The starting design is an 84-residue minibinder that lays one helix across its target, dextransucrase DSRB from Pantoea, and pairs one strand with a target strand. The target sequence may represent a single domain of the protein.

Starting design: SSSIRRIYRFIARVLRERLAEKSEEGQDEIDIILIISSSYFEDEEEEERFRKLLEKAIEKLKEYFEKLSGKKVRVKMKIIVFKR

Target: MKVDDRVSVKTDGGPRRIGTILAVEPFNEGTMFLVALDDYPQGIWFFNENNHRDGVFVEPWVPA

Folding the sequences together gives this model.
Amino acid sequence: MKVDDRVSVKTDGGPRRIGTILAVEPFNEGTMFLVALDDYPQGIWFFNENNHRDGVFVEPWVPA
Amino acid sequence: SSSIRRIYRFIARVLRERLAEKSEEGQDEIDIILIISSSYFEDEEEEERFRKLLEKAIEKLKEYFEKLSGKKVRVKMKIIVFKR
Repeated sequence: MKVDDRVSVKTDGGPRRIGTILAVEPFNEGTMFLVALDDYPQGIWFFNENNHRDGVFVEPWVPA
Repeated sequence: SSSIRRIYRFIARVLRERLAEKSEEGQDEIDIILIISSSYFEDEEEEERFRKLLEKAIEKLKEYFEKLSGKKVRVKMKIIVFKR
């Protein structure tokens, strides 16, 4: 996943939201993203872990 | 963990760029929301230390940007930790 990619994100307990990646930084434990959501363009920061599925919030968006 | 400082540096770098752009448009309020899993932390004590360190670092970043831009900048940070 890279800047400008369209993504689906998990923010809380609600439905997944769609957004665009604004920034990406890799770490040993995972990857950090800034995602501008379509309904929150200011953006939200997410940390996706490499080794824990429950710690993955940002995924590629696949149109139906 | 040792990654706290690297996370701060990354956030600070991106905010510096966005605040410069927003300053041209007159924007002076930035909300920072970070979503991370509880599995990132060994325990609740590490989680609380992470929160406190980031919140303090963001406040210093706010002061730096206010001095640089000459405008008041409101920066609020909310850390949401997902629990299993």

None of these binders was made or tested, so every structure and binding effect is a prediction.

On the binder's helix, Ile7, Phe10 and Val14 cover a hydrophobic patch formed by target Phe27, Met32, Trp45 and Phe47. Binder Ile33 and Ile35 make backbone hydrogen bonds to target Trp45 and Phe47, while Phe82, on the binder's second strand, rests against target Phe57. Each round edits the best binder so far, called the baseline.

What happens with Phe10 to Trp, Ile35 to Phe and Lys83 to Pro?

Prediction: Predicted affinity rises, and this becomes the baseline. The binder shifts, with position 35 now pairing with target Phe46 and Asn48 instead of Trp45 and Phe47. Its new ring lies against target Trp45, Phe47 and Phe57, while binder Trp10 trades target Trp45 for Phe27 and Phe46. Binder Pro83 only grazes the target. The larger aromatics may fill the surface better, though no edit is isolated.

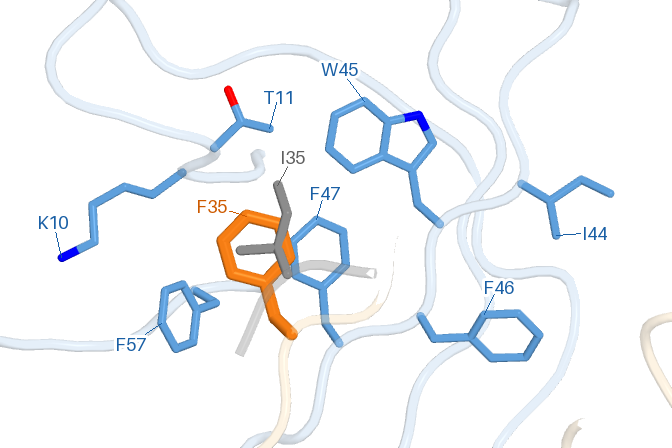
Ile35 to Phe, with the old side chain gray, the new one orange, and target residues including Trp45, Phe47 and Phe57 blue. Only one of the repeated predictions is pictured each time, with dashes for its possible hydrogen bonds; the description keeps to bonds found in a majority of the models.

How does the binder fare with Arg18 to Glu, Leu34 to Ala and Phe35 to Tyr?

Prediction: It is predicted to bind far worse. On the binder's strand, Ala34 cannot reach target Met32 as leucine does, and Tyr35 gains a hydrogen bond to the target Thr11 backbone but leaves Phe57. Helix position 18 loses target Leu22. Thinner hydrophobic packing plausibly outweighs the new bond.

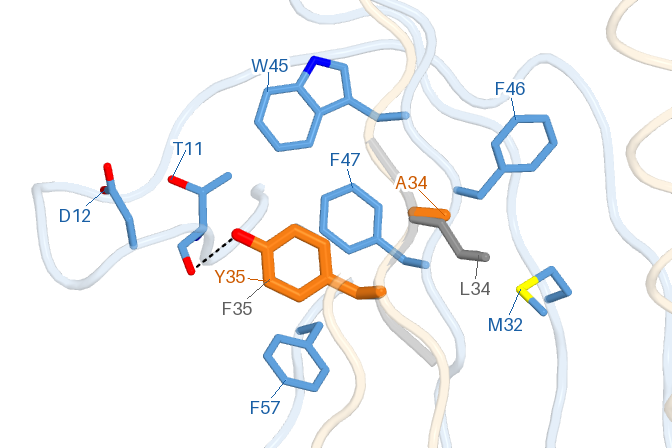
Phe35 to Tyr and Leu34 to Ala, beside target Thr11, Met32, Phe46 and Phe57.

What follows from Asp31 to Ser and Ile32 to Phe, both on the pairing strand?

Prediction: A large predicted loss. Serine keeps the hydrogen bond to target Tyr40 but drops the backbone pairing with Gln42. Phenylalanine touches target Phe46 alone, where isoleucine also covers Ile44. Together they may loosen this end of the strand.

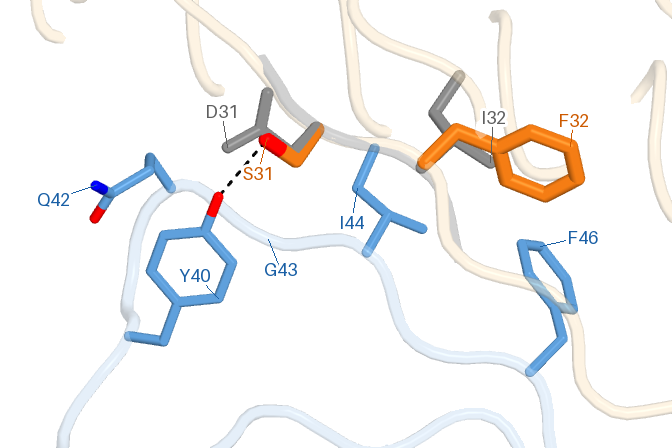
Asp31 to Ser and Ile32 to Phe, near target Tyr40, Gln42, Ile44 and Phe46.

What about Ile33 to His, Ser37 to Pro, Tyr40 to Phe and Arg84 to Ser?

Prediction: The variant comes out ahead in the prediction, and all four edits carry forward. Binder His33 preserves the strand pairing, and position 84 stays peripheral. Binder Pro37 exchanges hydrogen bonds for packing against target Asn48 and His52. In the binder's loop, Phe40 gives up tyrosine's hydrogen bonds but stays on target Phe27 and Glu29. Those polar bonds seem dispensable here, though the contacts do not reveal the source of the gain.

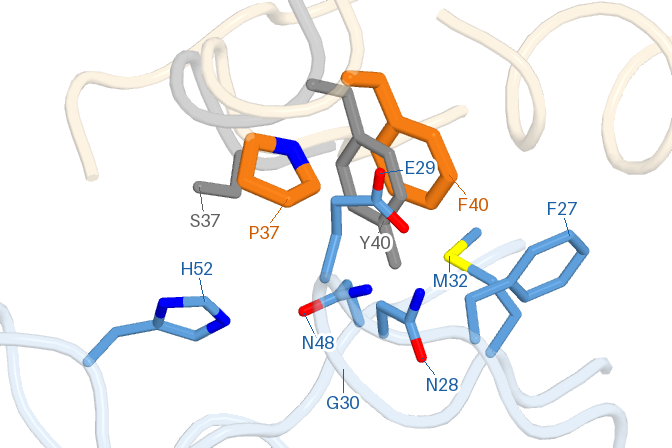
Tyr40 to Phe and Ser37 to Pro, with target Phe27, Glu29, Asn48 and His52.

Where do Ile30 to Pro, Phe35 to Leu and Phe40 to Tyr lead?

Prediction: Predicted affinity falls sharply. No reliable bound arrangement emerges, so the new contacts are unknown. In the baseline, binder Ile30 touches target Ile44, and binder Phe35 meets target Trp45 and Phe47. Proline could distort the strand, and leucine offers those rings less surface.

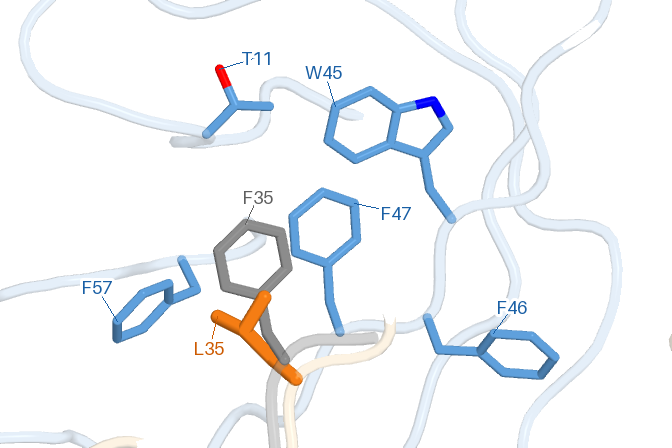
Phe35 to Leu, overlaid on the baseline pose, near target Trp45, Phe47 and Phe57.

What do Trp10 to Leu and Ile30 to Met do?

Prediction: The pair is predicted to be severely damaging, and the binder cannot be placed with confidence. The baseline's Trp10 spans target Glu25, Met32 and Phe46, which leucine is probably too small to do. Replacing the isoleucine that touches target Ile44 may also contribute.

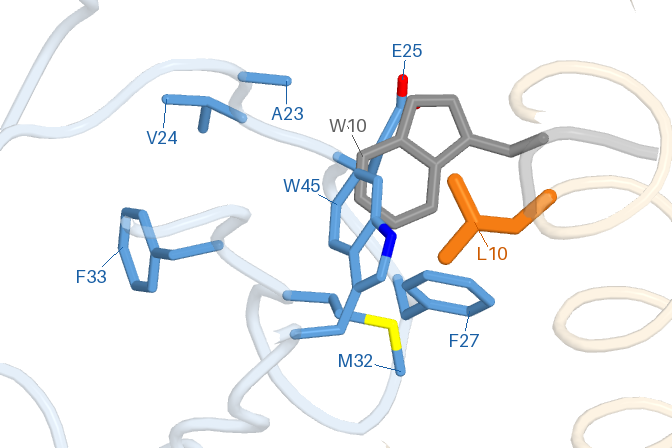
Trp10 to Leu, among target Glu25, Phe27, Met32 and Trp45.

How do Arg6 to Ser, Trp10 to Ser and Ile32 to Val compare with the baseline?

Prediction: They come out far behind in the prediction. Binder position 6 loses its salt bridge to target Glu25. Binder Ser10 hydrogen-bonds to that glutamate but leaves target Met32 and Phe46, and the valine no longer holds target Ile44 or Phe46. The binder shifts, probably because three supports shrink at once.

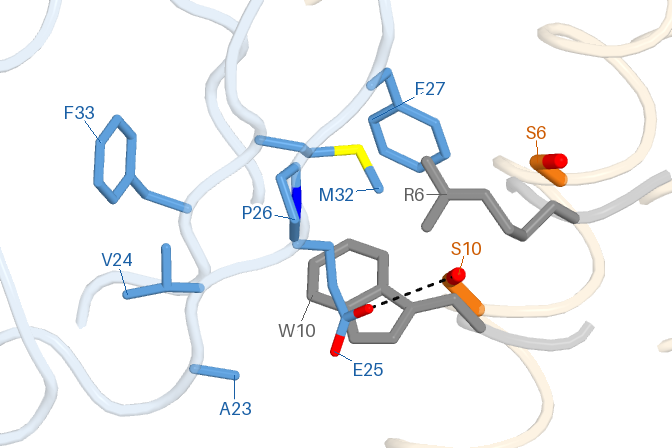
Trp10 to Ser and Arg6 to Ser, with target Glu25, Pro26, Phe27 and Met32.

What is the effect of Ile7 to Leu with Pro37 to Gln?

Prediction: The design is predicted to bind worse. Isoleucine sits on target Phe27 and Met32, whereas leucine only brushes Phe27 and Phe46. Glutamine finds target Phe47 and Phe57, but the binder moves and its Leu15 leaves target Ile44 and Phe46. The new strand contacts seem to come at the helix's expense.

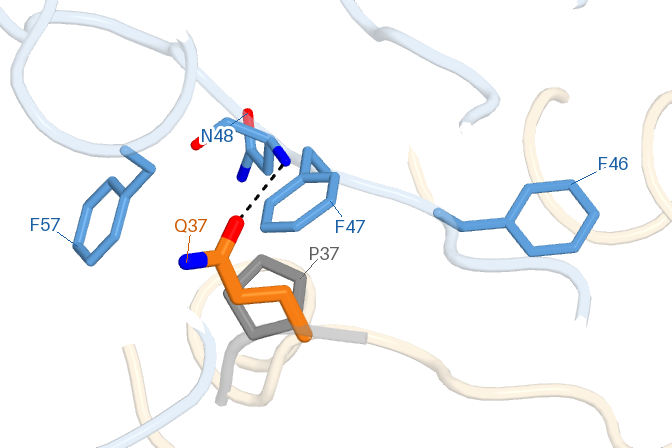
Pro37 to Gln, with the baseline overlaid on the new pose, near target Phe46, Phe47, Asn48 and Phe57.

What does a round of Ser3 to His, Arg6 to Asn and Ser39 to Asp bring?

Prediction: A predicted loss. Histidine touches target Glu29 without serine's hydrogen bond. Asparagine stays on target Phe27 but lacks arginine's salt bridge to Glu25 and bond to the Pro26 backbone. Binder position 39 makes little contact either way. Removing a positive charge beside this acidic patch is a likely cost.

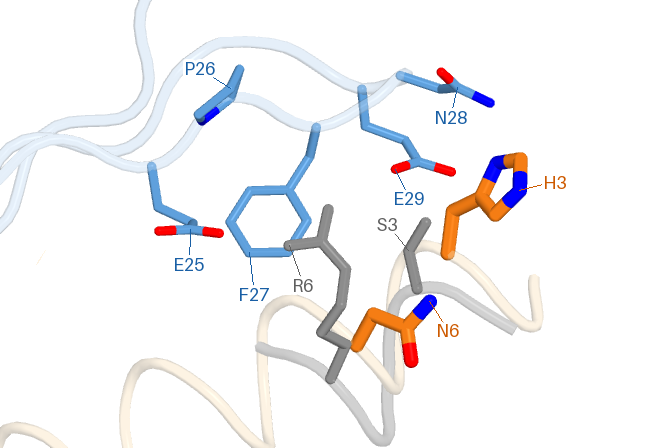
Arg6 to Asn and Ser3 to His, beside target Glu25, Pro26, Phe27 and Glu29.

What if the edits are Ile7 to Trp, Ile11 to Met, Leu15 to Gly and Phe82 to Ile?

Prediction: Predicted affinity falls steeply. Tryptophan retains target Phe27 and Met32, but methionine moves from target Phe46 to Trp45, glycine gives up target Ile44 and Phe46, and binder Ile82 loses target His52. Glycine may also destabilize the helix.

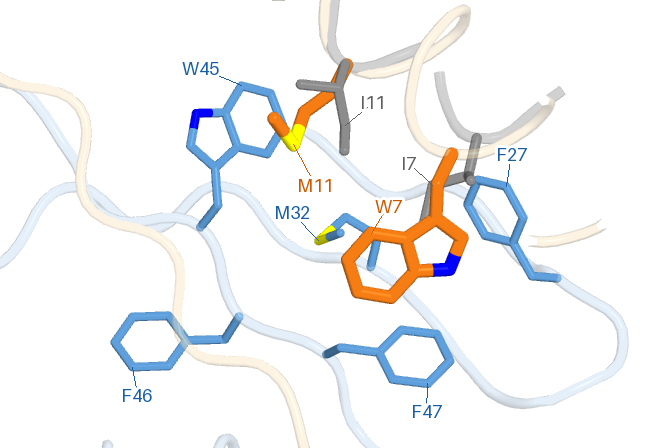
Ile7 to Trp and Ile11 to Met, with target Phe27, Met32, Trp45 and Phe46.

How do Leu15 to Phe, Phe35 to Met, Phe40 to His and Phe82 to Leu turn out?

Prediction: They are predicted to be highly damaging, with no trustworthy placement of the binder. The three replaced phenylalanines all lie against target aromatics in the baseline, so lost ring packing is one possibility. Crowding where binder Leu15 meets target Ile44 and Phe46 is another.

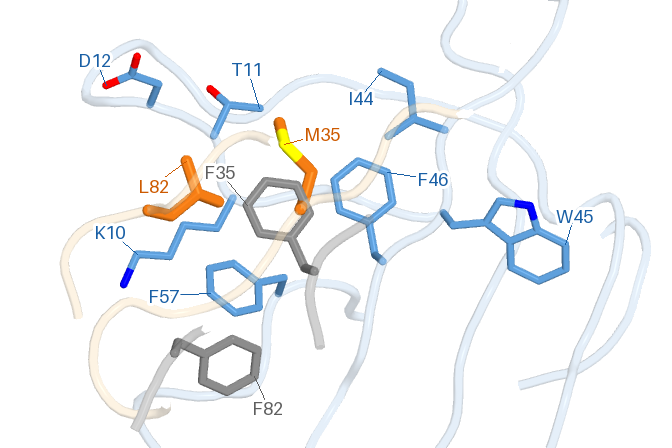
Phe35 to Met and Phe82 to Leu, near target Thr11, Trp45 and Phe57.

And Leu15 to Phe combined with Ile32 to Lys and Phe40 to Leu?

Prediction: This variant is predicted to bind much worse. Binder Phe15 makes no lasting contact, the lysine leaves target Phe46, and the loop leucine trades target Phe27 and Glu29 for Met32. The binder shifts, its Trp10 losing target Glu25 and Met32. A charge at position 32 probably suits the hydrophobic patch poorly.

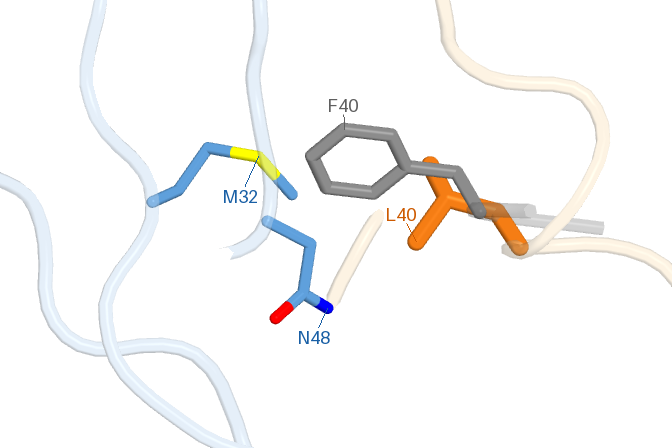
Phe40 to Leu, with the baseline overlaid on the new pose, beside target Met32 and Asn48.

What comes of Ser3 to Thr and Leu34 to Ile?

Prediction: The pair is predicted to be advantageous and joins the baseline. Threonine loses the hydrogen bond to target Glu29, while isoleucine keeps leucine's contact with target Phe46. Elsewhere, binder Phe35 trades target Thr11 for Phe57, and binder Phe40 adds target Met32. Beta-branched isoleucine may steady the strand, but the edited residues' own contacts do not explain the gain.

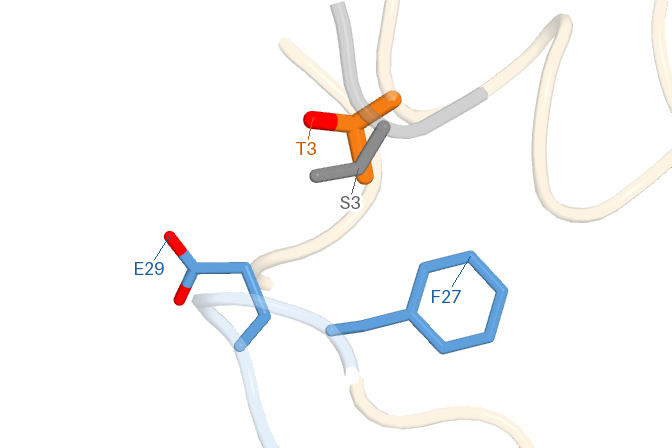
Ser3 to Thr, next to target Phe27 and Glu29.

How does the design respond to Arg18 to Phe, Asp31 to Glu and Phe40 to Tyr?

Prediction: It lands far behind in the prediction. Helix position 18 leaves target Leu34 and Ile44 for Gln42. Glutamate holds target Tyr40 but loses the backbone pairing with Gln42 and Ile44, and the loop tyrosine bonds to the target Glu29 backbone while leaving Phe27 and Met32. Lost pairing and packing could both matter.

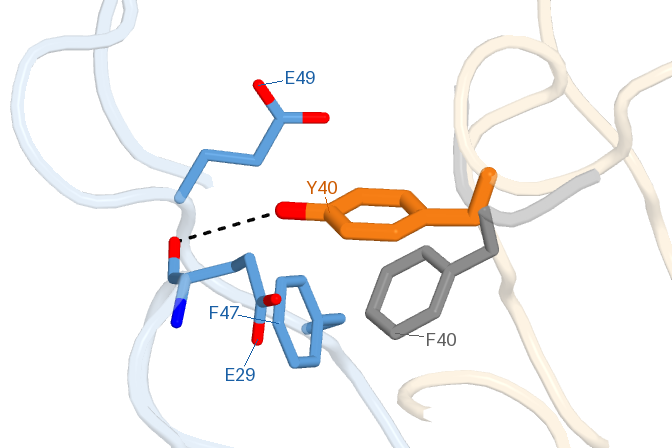
Phe40 to Tyr, with the baseline overlaid on the new pose, near target Glu29, Phe47 and Glu49.

What results from Lys22 to Gly, Ile30 to Met, Asp31 to Arg and Phe40 to Tyr?

Prediction: The predicted loss is large, and the binder docks differently. Its positions 22 and 30 both let go of target Ile44, arginine touches target Gln42 without aspartate's hydrogen bonds, and tyrosine lies on target Phe47, Glu49 and His52. The contacts around target Ile44 may help set the binder's orientation.

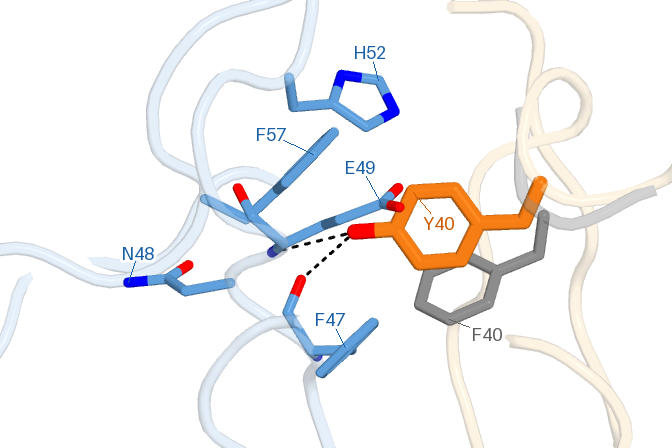
Phe40 to Tyr, with the baseline overlaid on the new pose, among target Phe47, Glu49 and His52.

What happens with Ile7 to Leu and Arg18 to Gln, both on the helix?

Prediction: Predicted affinity falls. Leucine keeps target Phe27 but misses Met32. Arginine lies across target Leu34 and Ile44, whereas glutamine only skims Leu22 and Ile44, suggesting that arginine's long carbon chain is useful for packing.

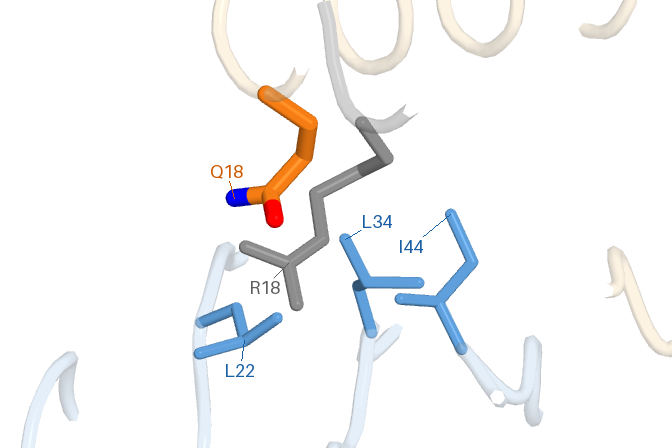
Arg18 to Gln, beside target Leu22, Leu34 and Ile44.

The best design is the baseline reached with Ser3 to Thr and Leu34 to Ile, and it is predicted to bind far better than the start, with a confidently modelled interface. It also carries Trp10, His33, Phe35, Pro37, Phe40, Pro83 and Ser84 from earlier rounds.

Final design: SSTIRRIYRWIARVLRERLAEKSEEGQDEIDIHIFIPSSFFEDEEEEERFRKLLEKAIEKLKEYFEKLSGKKVRVKMKIIVFPS

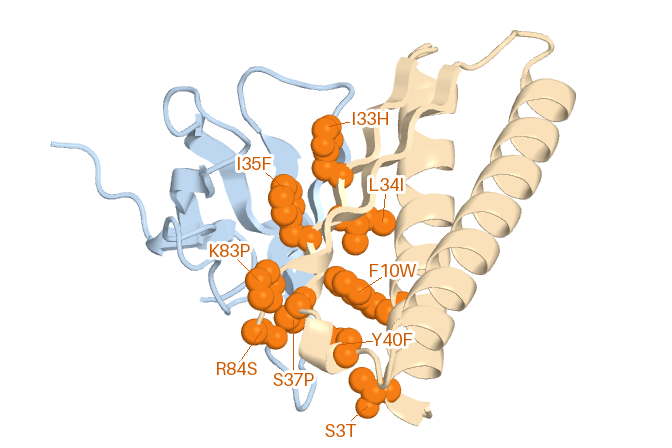
The final complex, with the target pale blue, the binder pale orange, and side chains that differ from the start as orange spheres.

The predictions favor a binder that pairs a strand with target Gln42, Ile44 and Phe46 and covers the hydrophobic surface on both sides of that pairing. Because every round combines edits, preferences at single positions remain inferences. The favored strand has Asp31 bonding to target Tyr40, isoleucines at 30, 32 and 34 over target Ile44 and Phe46, and Phe35 against target Trp45, Phe47 and Phe57. Binder Pro37, Phe40 and Phe82 extend the packing.

On the helix, the predictions favor a large aromatic, Trp10, surrounded by aliphatic side chains at 7, 11, 14 and 15. They also favor Arg6 for its salt bridge to target Glu25, and the long side chains of binder Arg18 and Lys22 over target Ile44. They disfavor combinations that shrink these anchors, put proline at 30, glycine in the helix or a charge at 32, or give up hydrophobic packing for an extra hydrogen bond.